# Substitutions in a minibinder against a YCII-related protein

The target is a YCII-related domain-containing protein from Paenibacillus. Its site combines a strand and the proline-rich loop that follows it, a helical patch with a nearby tryptophan, and charged loops.

Target sequence: MRYILMAKATGFSEARVKMSPTYNDQMSAYKQALASAGVLLAEEELQPSWAGIRICYPSQGGEPTLLAGPFPVSQEFLSAYTLIEVSSEEEALHWALRMPIPADRGEYEIEMRKLEEHSNCIQQRKWQALEADLQEMRYMLQAREQFDEGVNVK

The binder has 91 residues and meets this site with helices 2 and 3.

Starting binder sequence: GLEEVRGLRAELLALLEEMMAAPKEVTMAQKDEAIYLLDQQAYYTQESSERAIASGLENDPDTKASIAEMKRIYIESLKDFADAVDYVDNN

The two are predicted to dock like this:
Amino acid sequence: MRYILMAKATGFSEARVKMSPTYNDQMSAYKQALASAGVLLAEEELQPSWAGIRICYPSQGGEPTLLAGPFPVSQEFLSAYTLIEVSSEEEALHWALRMPIPADRGEYEIEMRKLEEHSNCIQQRKWQALEADLQEMRYMLQAREQFDEGVNVK
Amino acid sequence: GLEEVRGLRAELLALLEEMMAAPKEVTMAQKDEAIYLLDQQAYYTQESSERAIASGLENDPDTKASIAEMKRIYIESLKDFADAVDYVDNN
């Protein structure tokens, strides 16, 4: 079973407020524990939303609209994600509850969601291709961020 | 619009100055208020961009310049907030 742990963006993450050395050490140890247990598939931190782009498709069809950030955190978007593979929901929740939480950073929210699963070798190859596509999409979004900082887009 | 974002920045800078003047007395409520002022800047910036698109003005030079200025103000406000929190955390 695969689960995604999604950290919701906050005003602190949007401002890139520095985390304590203690928190950074705890998060590093947490990721090492995930890897040592063989459950860590992927993890990444996202740049703030002012560096992002929202692609909006109209309900009647037609060309999408590109809406460059910033976006208010009240719209609930991610600051980071962790992808894990575990044997049960109980195990997934165990790992989710062990994630370090920053001190003095107000309310913090992690959303745990189960991924859709596929049951044969063909679907395993599709999953491997999807993982590669997600990594490529992350790279492409980072490249567009640098490009859009030089251009004022809607 | 831009007038709202400028006003929100002024309120933010006043709050950050108050926090840095008494770093040991800074509360989570003050940090939350600063975040609210930042989030309002982002909200009005997004709203102005959406309105420009809806009105067909996304390529109008004055409209583009206004939105670019709102984004610049917000990014500067984020830097000011991060610096203030860093100062408070170390004093």
């Amino acid at each position: 079973m695969r689960y995604i742990l999604m950290a919701k963006a906050t005003g602190f993450s949007e401002a890139r407020v520095k985390m304590s050395p203690t928190y950074n050490d705890q998060m590093s140890a947490y990721k090492q524990a995930l890897a040592s247990a063989g459950v860590l598939l992927a993890e990444e931190e996202l740049q703030p939303s002012w560096a992002g782009i929202r692609i909006c498709y109209p309900s009647q069809g037609g060309e999408p609209t590109l809406l460059a950030g910033p976006f208010p955190v009240s719209q609930e978007f991610l600051s980071a994600y962790t992808l894990i593979e575990v044997s049960s929901e109980e195990e997934a929740l165990h790992w989710a509850l062990r994630m370090p939480i920053p001190a003095d950073r107000g309310e913090y929210e992690i959303e745990m969601r189960k991924l859709e699963e596929h049951s044969n070798c063909i679907q395993q190859r599709k999953w491997q291709a999807l993982e590669a596509d997600l990594q490529e999409m992350r790279y492409m979004l980072q490249a567009r961020e640098q490009f859009d900082e030089g251009v004022n887009v809607k | 619009g831009l007038e709202e974002v400028r006003g929100l920045r002024a309120e933010l800078l006043a709050l950050l100055e108050e926090m840095m003047a008494a770093p040991k007395e800074v509360t989570m409520a003050q940090k939350d208020e600063a975040i609210y002022l930042l989030d309002q800047q982002a909200y009005y910036t997004q709203e102005s961009s959406e309105r420009a698109i809806a009105s067909g003005l996304e390529n109008d030079p004055d409209t583009k310049a206004s939105i670019a200025e709102m984004k610049r103000i917000y990014i500067e406000s984020l830097k000011d907030f991060a610096d203030a929190v860093d100062y408070v955390d170390n004093n």

All structures and binding changes here come from computational prediction, not from laboratory measurement. Substitutions are always in the binder, and target residues are marked as such.

## The strand, the proline loop and the charged contacts

The first mutant, S to Q at position 49, leaves predicted binding unchanged. On helix 2, S49 only grazes target L67, whereas the longer glutamine hydrogen bonds to the backbone of target A68. The bond brings no clear gain here, and the starting design remains the running best.

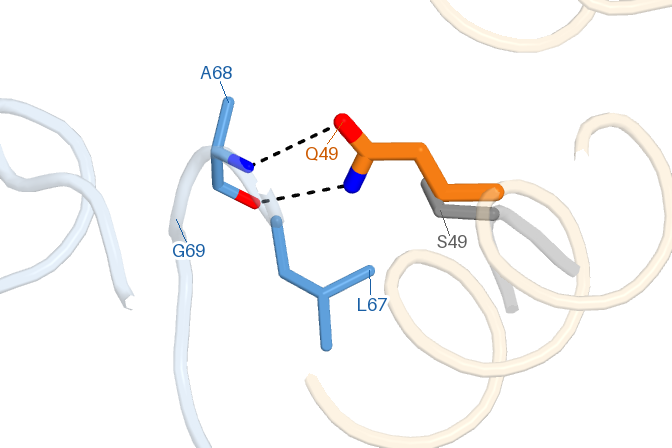
S to Q at position 49, with the old side chain in gray, the new one in orange and target L67, A68 and G69 in blue. Each close-up shows one of several predicted models, with close polar atoms joined by dashes; the text counts only contacts that most of the models share.

Combining A to F at position 42 with I to W at position 53 is predicted to be damaging. On helix 2, A42 rests against target P70 and P72, and I53 against target T65. The mutant cannot be placed reliably, so crowding by either large ring is only a guess.

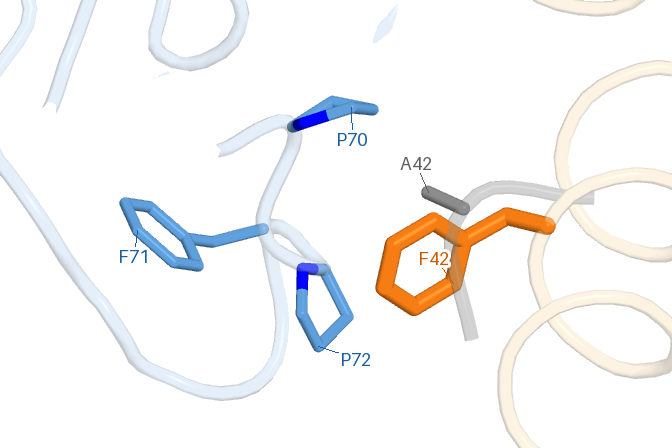
A to F at position 42, with target P70, F71 and P72.

K to G at position 24 with D to E at position 86 is predicted to be tolerated, and is not kept. Loop position 24 has no stable target contact with either residue. On helix 3, the salt bridge from D86 to target K18 fades to a marginal contact, suggesting that this pairing is dispensable.

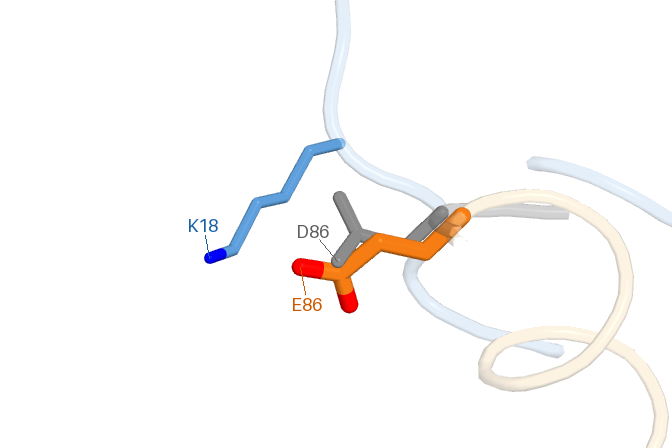
D to E at position 86, with target K18.

With A to E at position 82 and D to G at position 89, predicted binding is greatly reduced. In the running best, A82 lies against target A15 and V17, and D89 forms a salt bridge with target R105. The mutant's pose is uncertain. A charge against nonpolar residues, the missing salt bridge or a glycine loosening helix 3 could each contribute.

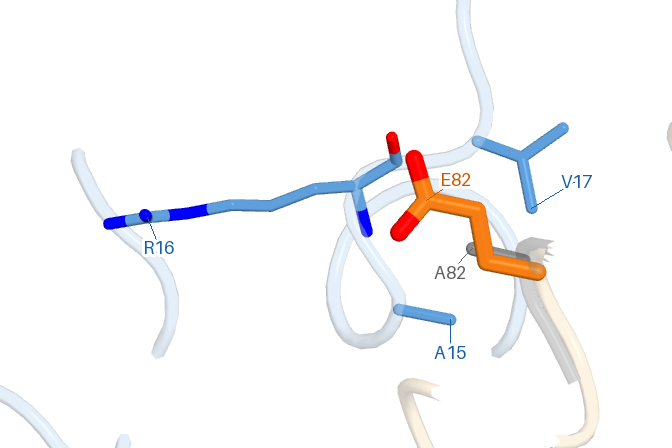
A to E at position 82, with target A15, R16 and V17.

K to R at position 71 leaves the modelled interface about as good as before. K71, on helix 3, touches target P70 and hydrogen bonds to the backbone of target G69. Arginine's branched tip bonds to the backbones of both target W50 and G69 but gives up the proline contact, perhaps an even trade. The running best retains lysine.

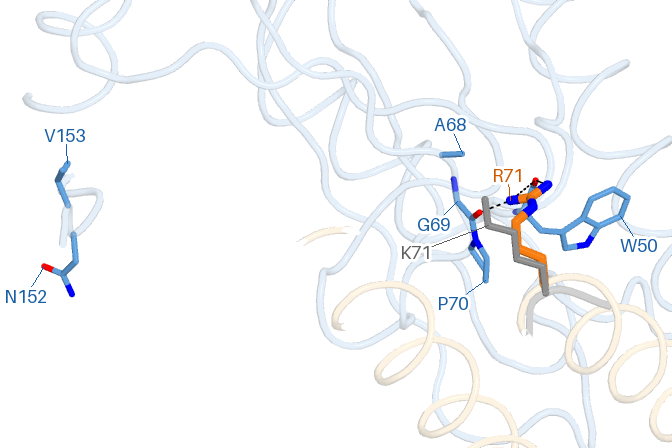
K to R at position 71, with target W50, A68, G69 and P70.

Predicted binding is also unchanged by D to Q at position 39 with I to V at position 67, and neither is kept. Glutamine preserves the hydrogen bond to the backbone of target V73, while its packing shifts from target P72 to V73. Binder position 67 makes no lasting contact either way. Elsewhere, A42 loses contact with target P72, and A82 with target A15.

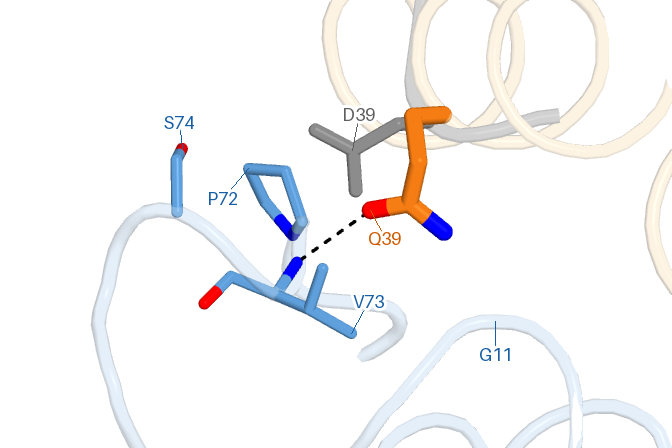
D to Q at position 39, with target P72, V73 and S74.

With E to M at position 50 and F to Y at position 81, the modelled interface deteriorates. E50 originally lies against target L67, and F81 sits among target F12, A15 and V17. A hydroxyl may suit that nonpolar cluster poorly, but the mutant has no dependable pose and neither substitution is tested alone.

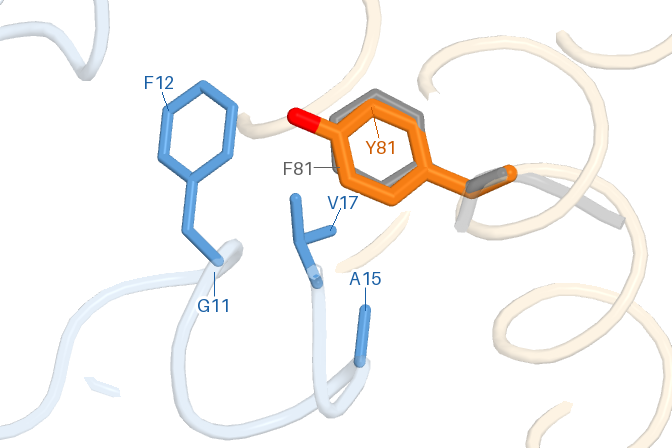
F to Y at position 81, with target G11, F12, A15 and V17.

## The proline loop and the helical patch

D to E at position 39 with T to I at position 45 is predicted to be advantageous, and this mutant becomes the running best. E39 keeps the contact with target P72 and the backbone bond to target V73, and its longer chain now also packs against that valine. I45 meets target P70 as threonine does, but offers the ring a more hydrophobic surface. Meanwhile, L78 gains contact with target W50 and A82 loses target A15. Either substitution could account for the gain.

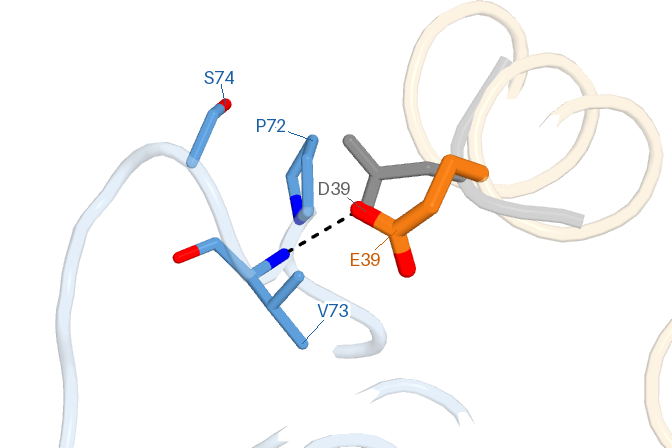
D to E at position 39, with target P72, V73 and S74.

With K to R at position 71 and L to S at position 78, predicted binding is improved, and both are carried forward. R71 again bonds to the backbones of target W50 and G69. Where L78 touches target E14, A15 and W50, serine touches only the alanine. On helix 2, Q46 exchanges its bond to target Q75 for backbone bonds to target A68 and P70, and packs against target F71. The smaller residue at 78 may let the binder settle differently, although serine is not tested alone.

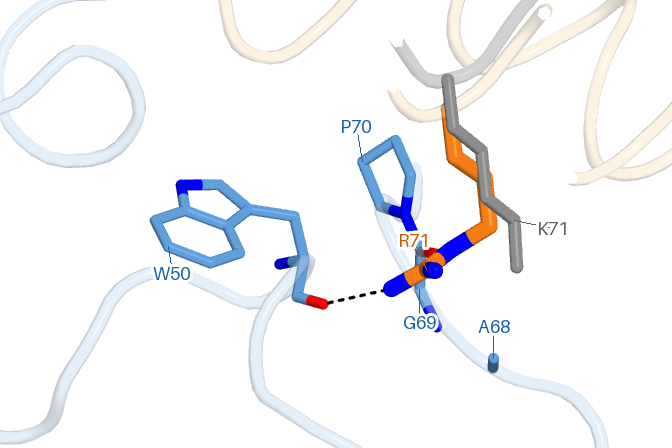
K to R at position 71, with target W50, A68, G69 and P70.

S to L at position 78 with A to E at position 82 is predicted to be severely damaging. Leucine recovers its former contacts, while Q46 loses both backbone bonds and returns to target Q75, consistent with a link between positions 78 and 46. E82 adds target R16 to alanine's contact with target V17, but forms no salt bridge. Its charge may be poorly compensated beside the valine.

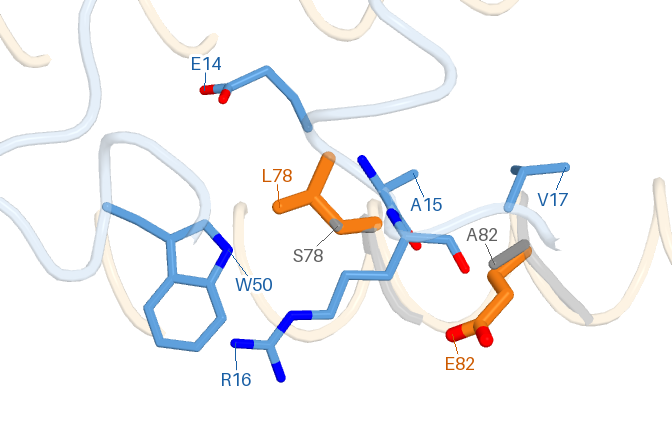
A to E at position 82 and S to L at position 78, with target E14, A15, R16, V17 and W50.

I to P at position 35 is predicted to be tolerated. Proline covers target G11 and F12 just as isoleucine does, so nonpolar contact may be enough here, despite proline's tendency to disrupt helices. E39 shifts its hydrogen bonding from target V73 to S74, and K31 loses target F12. The running best keeps isoleucine.

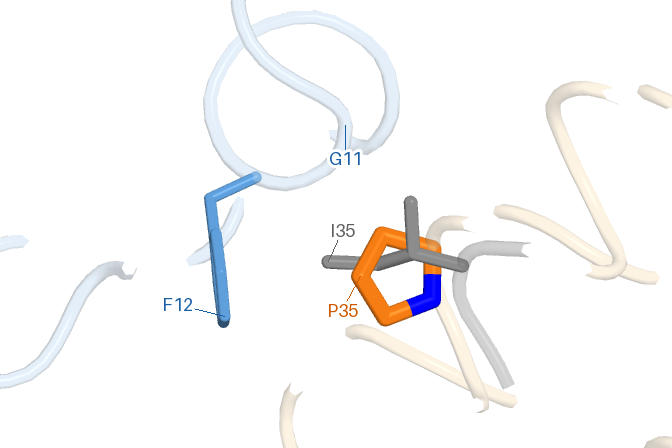
I to P at position 35, with target G11 and F12.

## The backbone along the target's strand

On the current running best, S to Q at position 49 improves predicted binding and is kept. Serine's glancing contact with target L67 becomes packing against target L67 and A68, plus a hydrogen bond to the latter's backbone. The same substitution is neutral in the starting design, so the intervening changes may position glutamine to pack as well as bond.

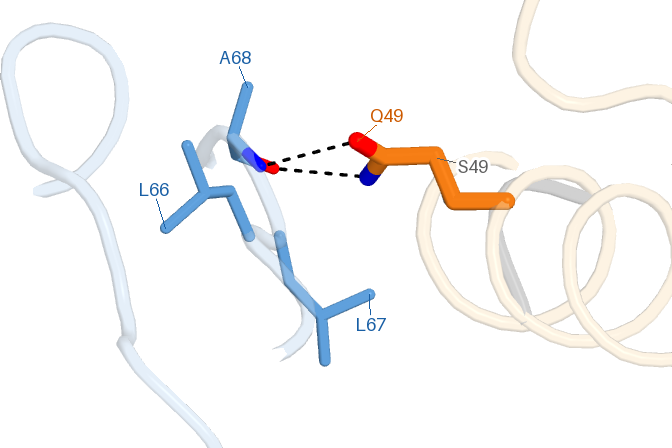
S to Q at position 49, with the old binder overlaid on the new pose beside target L66, L67 and A68.

Y to F at position 43 with R to N at position 71 reduces predicted binding. Either aromatic ring at 43 only brushes target P72. The short asparagine loses arginine's backbone bonds to target W50 and G69 and its packing against target A68, making lost reach at 71 the likelier cause.

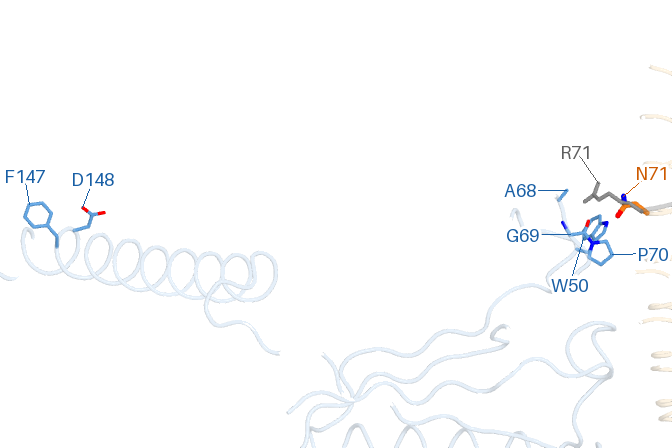
R to N at position 71, with target W50, A68, G69 and P70.

## The charged loops and their neighbours

Predicted binding is unchanged with E to L at position 76 and D to E at position 89, so the running best stands. Neither residue at 76 engages the target steadily. E89 keeps the salt bridge to target R105 and avoids aspartate's closeness to the like-charged target D104, but M28 loses its contact with target R105.

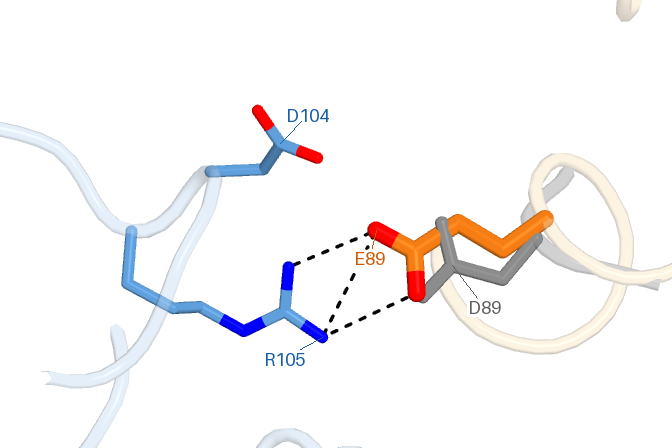
D to E at position 89, with target D104 and R105.

When Y to K at position 43 accompanies D to E at position 89, the modelled interface improves, giving a new running best. Lysine packs against target P72, which tyrosine hardly reaches, plausibly using its flexible hydrocarbon stem. The changes around E89 repeat those of the previous mutant. That comparison points toward K43, though the two substitutions may act together.

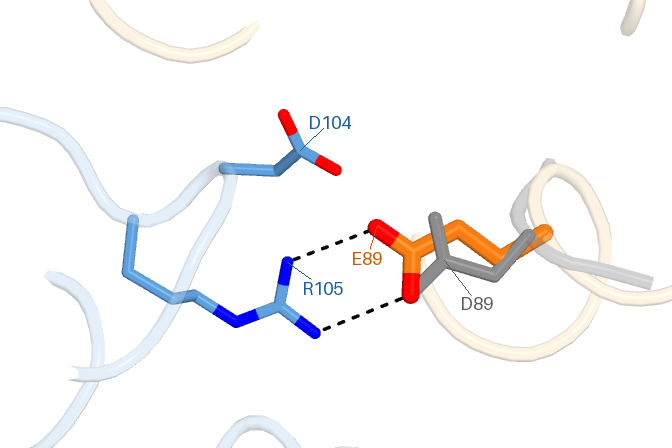
D to E at position 89, beside target D104 and R105.

I to D at position 35 with E to D at position 89 is predicted to be damaging. D35 loses isoleucine's packing against target F12 and scarcely meets target G11, while D89 retains the salt bridge to target R105. New contacts from M28 and E39 do not make up the difference. The loss of nonpolar surface at 35 seems the likelier explanation, and fits the tolerance of proline.

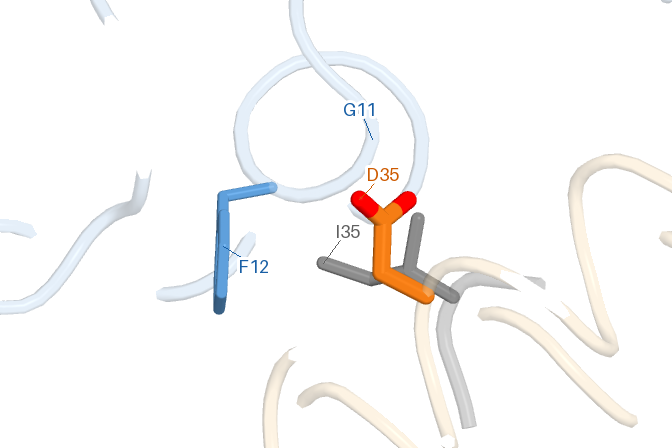
I to D at position 35, with target G11 and F12.

With K to Q at position 43 and A to Y at position 82, predicted binding is reduced. Glutamine gives up most of lysine's contact with target P72. Tyrosine spreads across target R16, V17 and K18, where alanine touches only the valine. Weaker packing at 43 or excess bulk at 82 could outweigh those added contacts.

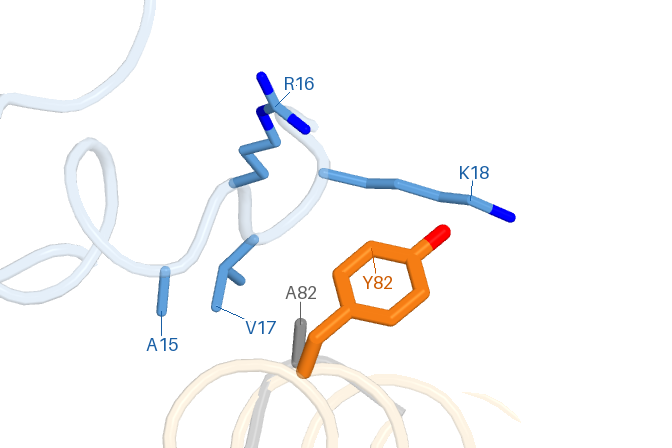
A to Y at position 82, with target A15, R16, V17 and K18.

## The whole interface

The overall best design carries E39, K43, I45, Q49, R71, S78 and E89. Its predicted binding is greatly improved over the start, and its interface is modelled with confidence.

Final binder sequence: GLEEVRGLRAELLALLEEMMAAPKEVTMAQKDEAIYLLEQQAKYIQESQERAIASGLENDPDTKASIAEMRRIYIESSKDFADAVDYVENN

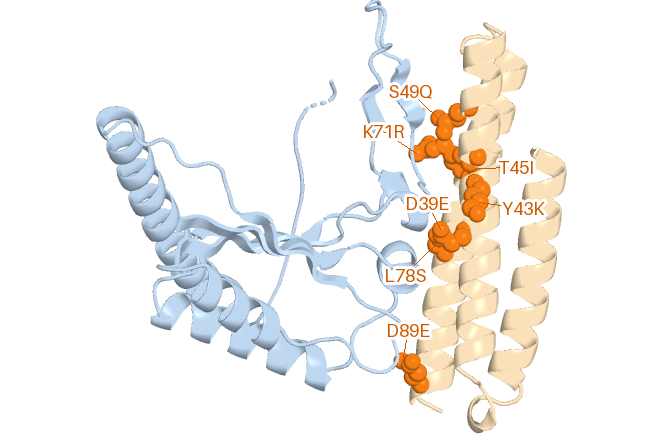
The final complex, with the target in pale blue, the binder in pale orange and side chains that differ from the start as orange spheres.

The predictions favor long polar side chains that reach the target's backbone: E39 to target V73, Q46 to target A68 and P70, Q49 to target A68, and R71 to target W50 and G69. They also favor hydrocarbon against target P70 and P72, supplied by A42, I45, Y74 and probably the stem of K43. Nonpolar I35, F81, A82 and V85 cover the patch around target F12, A15 and V17. A small serine at 78 is favored alongside R71, and either acid at 89 pairs with target R105.

The predictions argue against glutamate or tyrosine at 82, aspartate at 35 and a short side chain at 71. Large rings at 42 and 53, tyrosine at 81 and glycine at 89 are also suspect. Each of these cautions rests on paired substitutions, so the individual costs remain uncertain.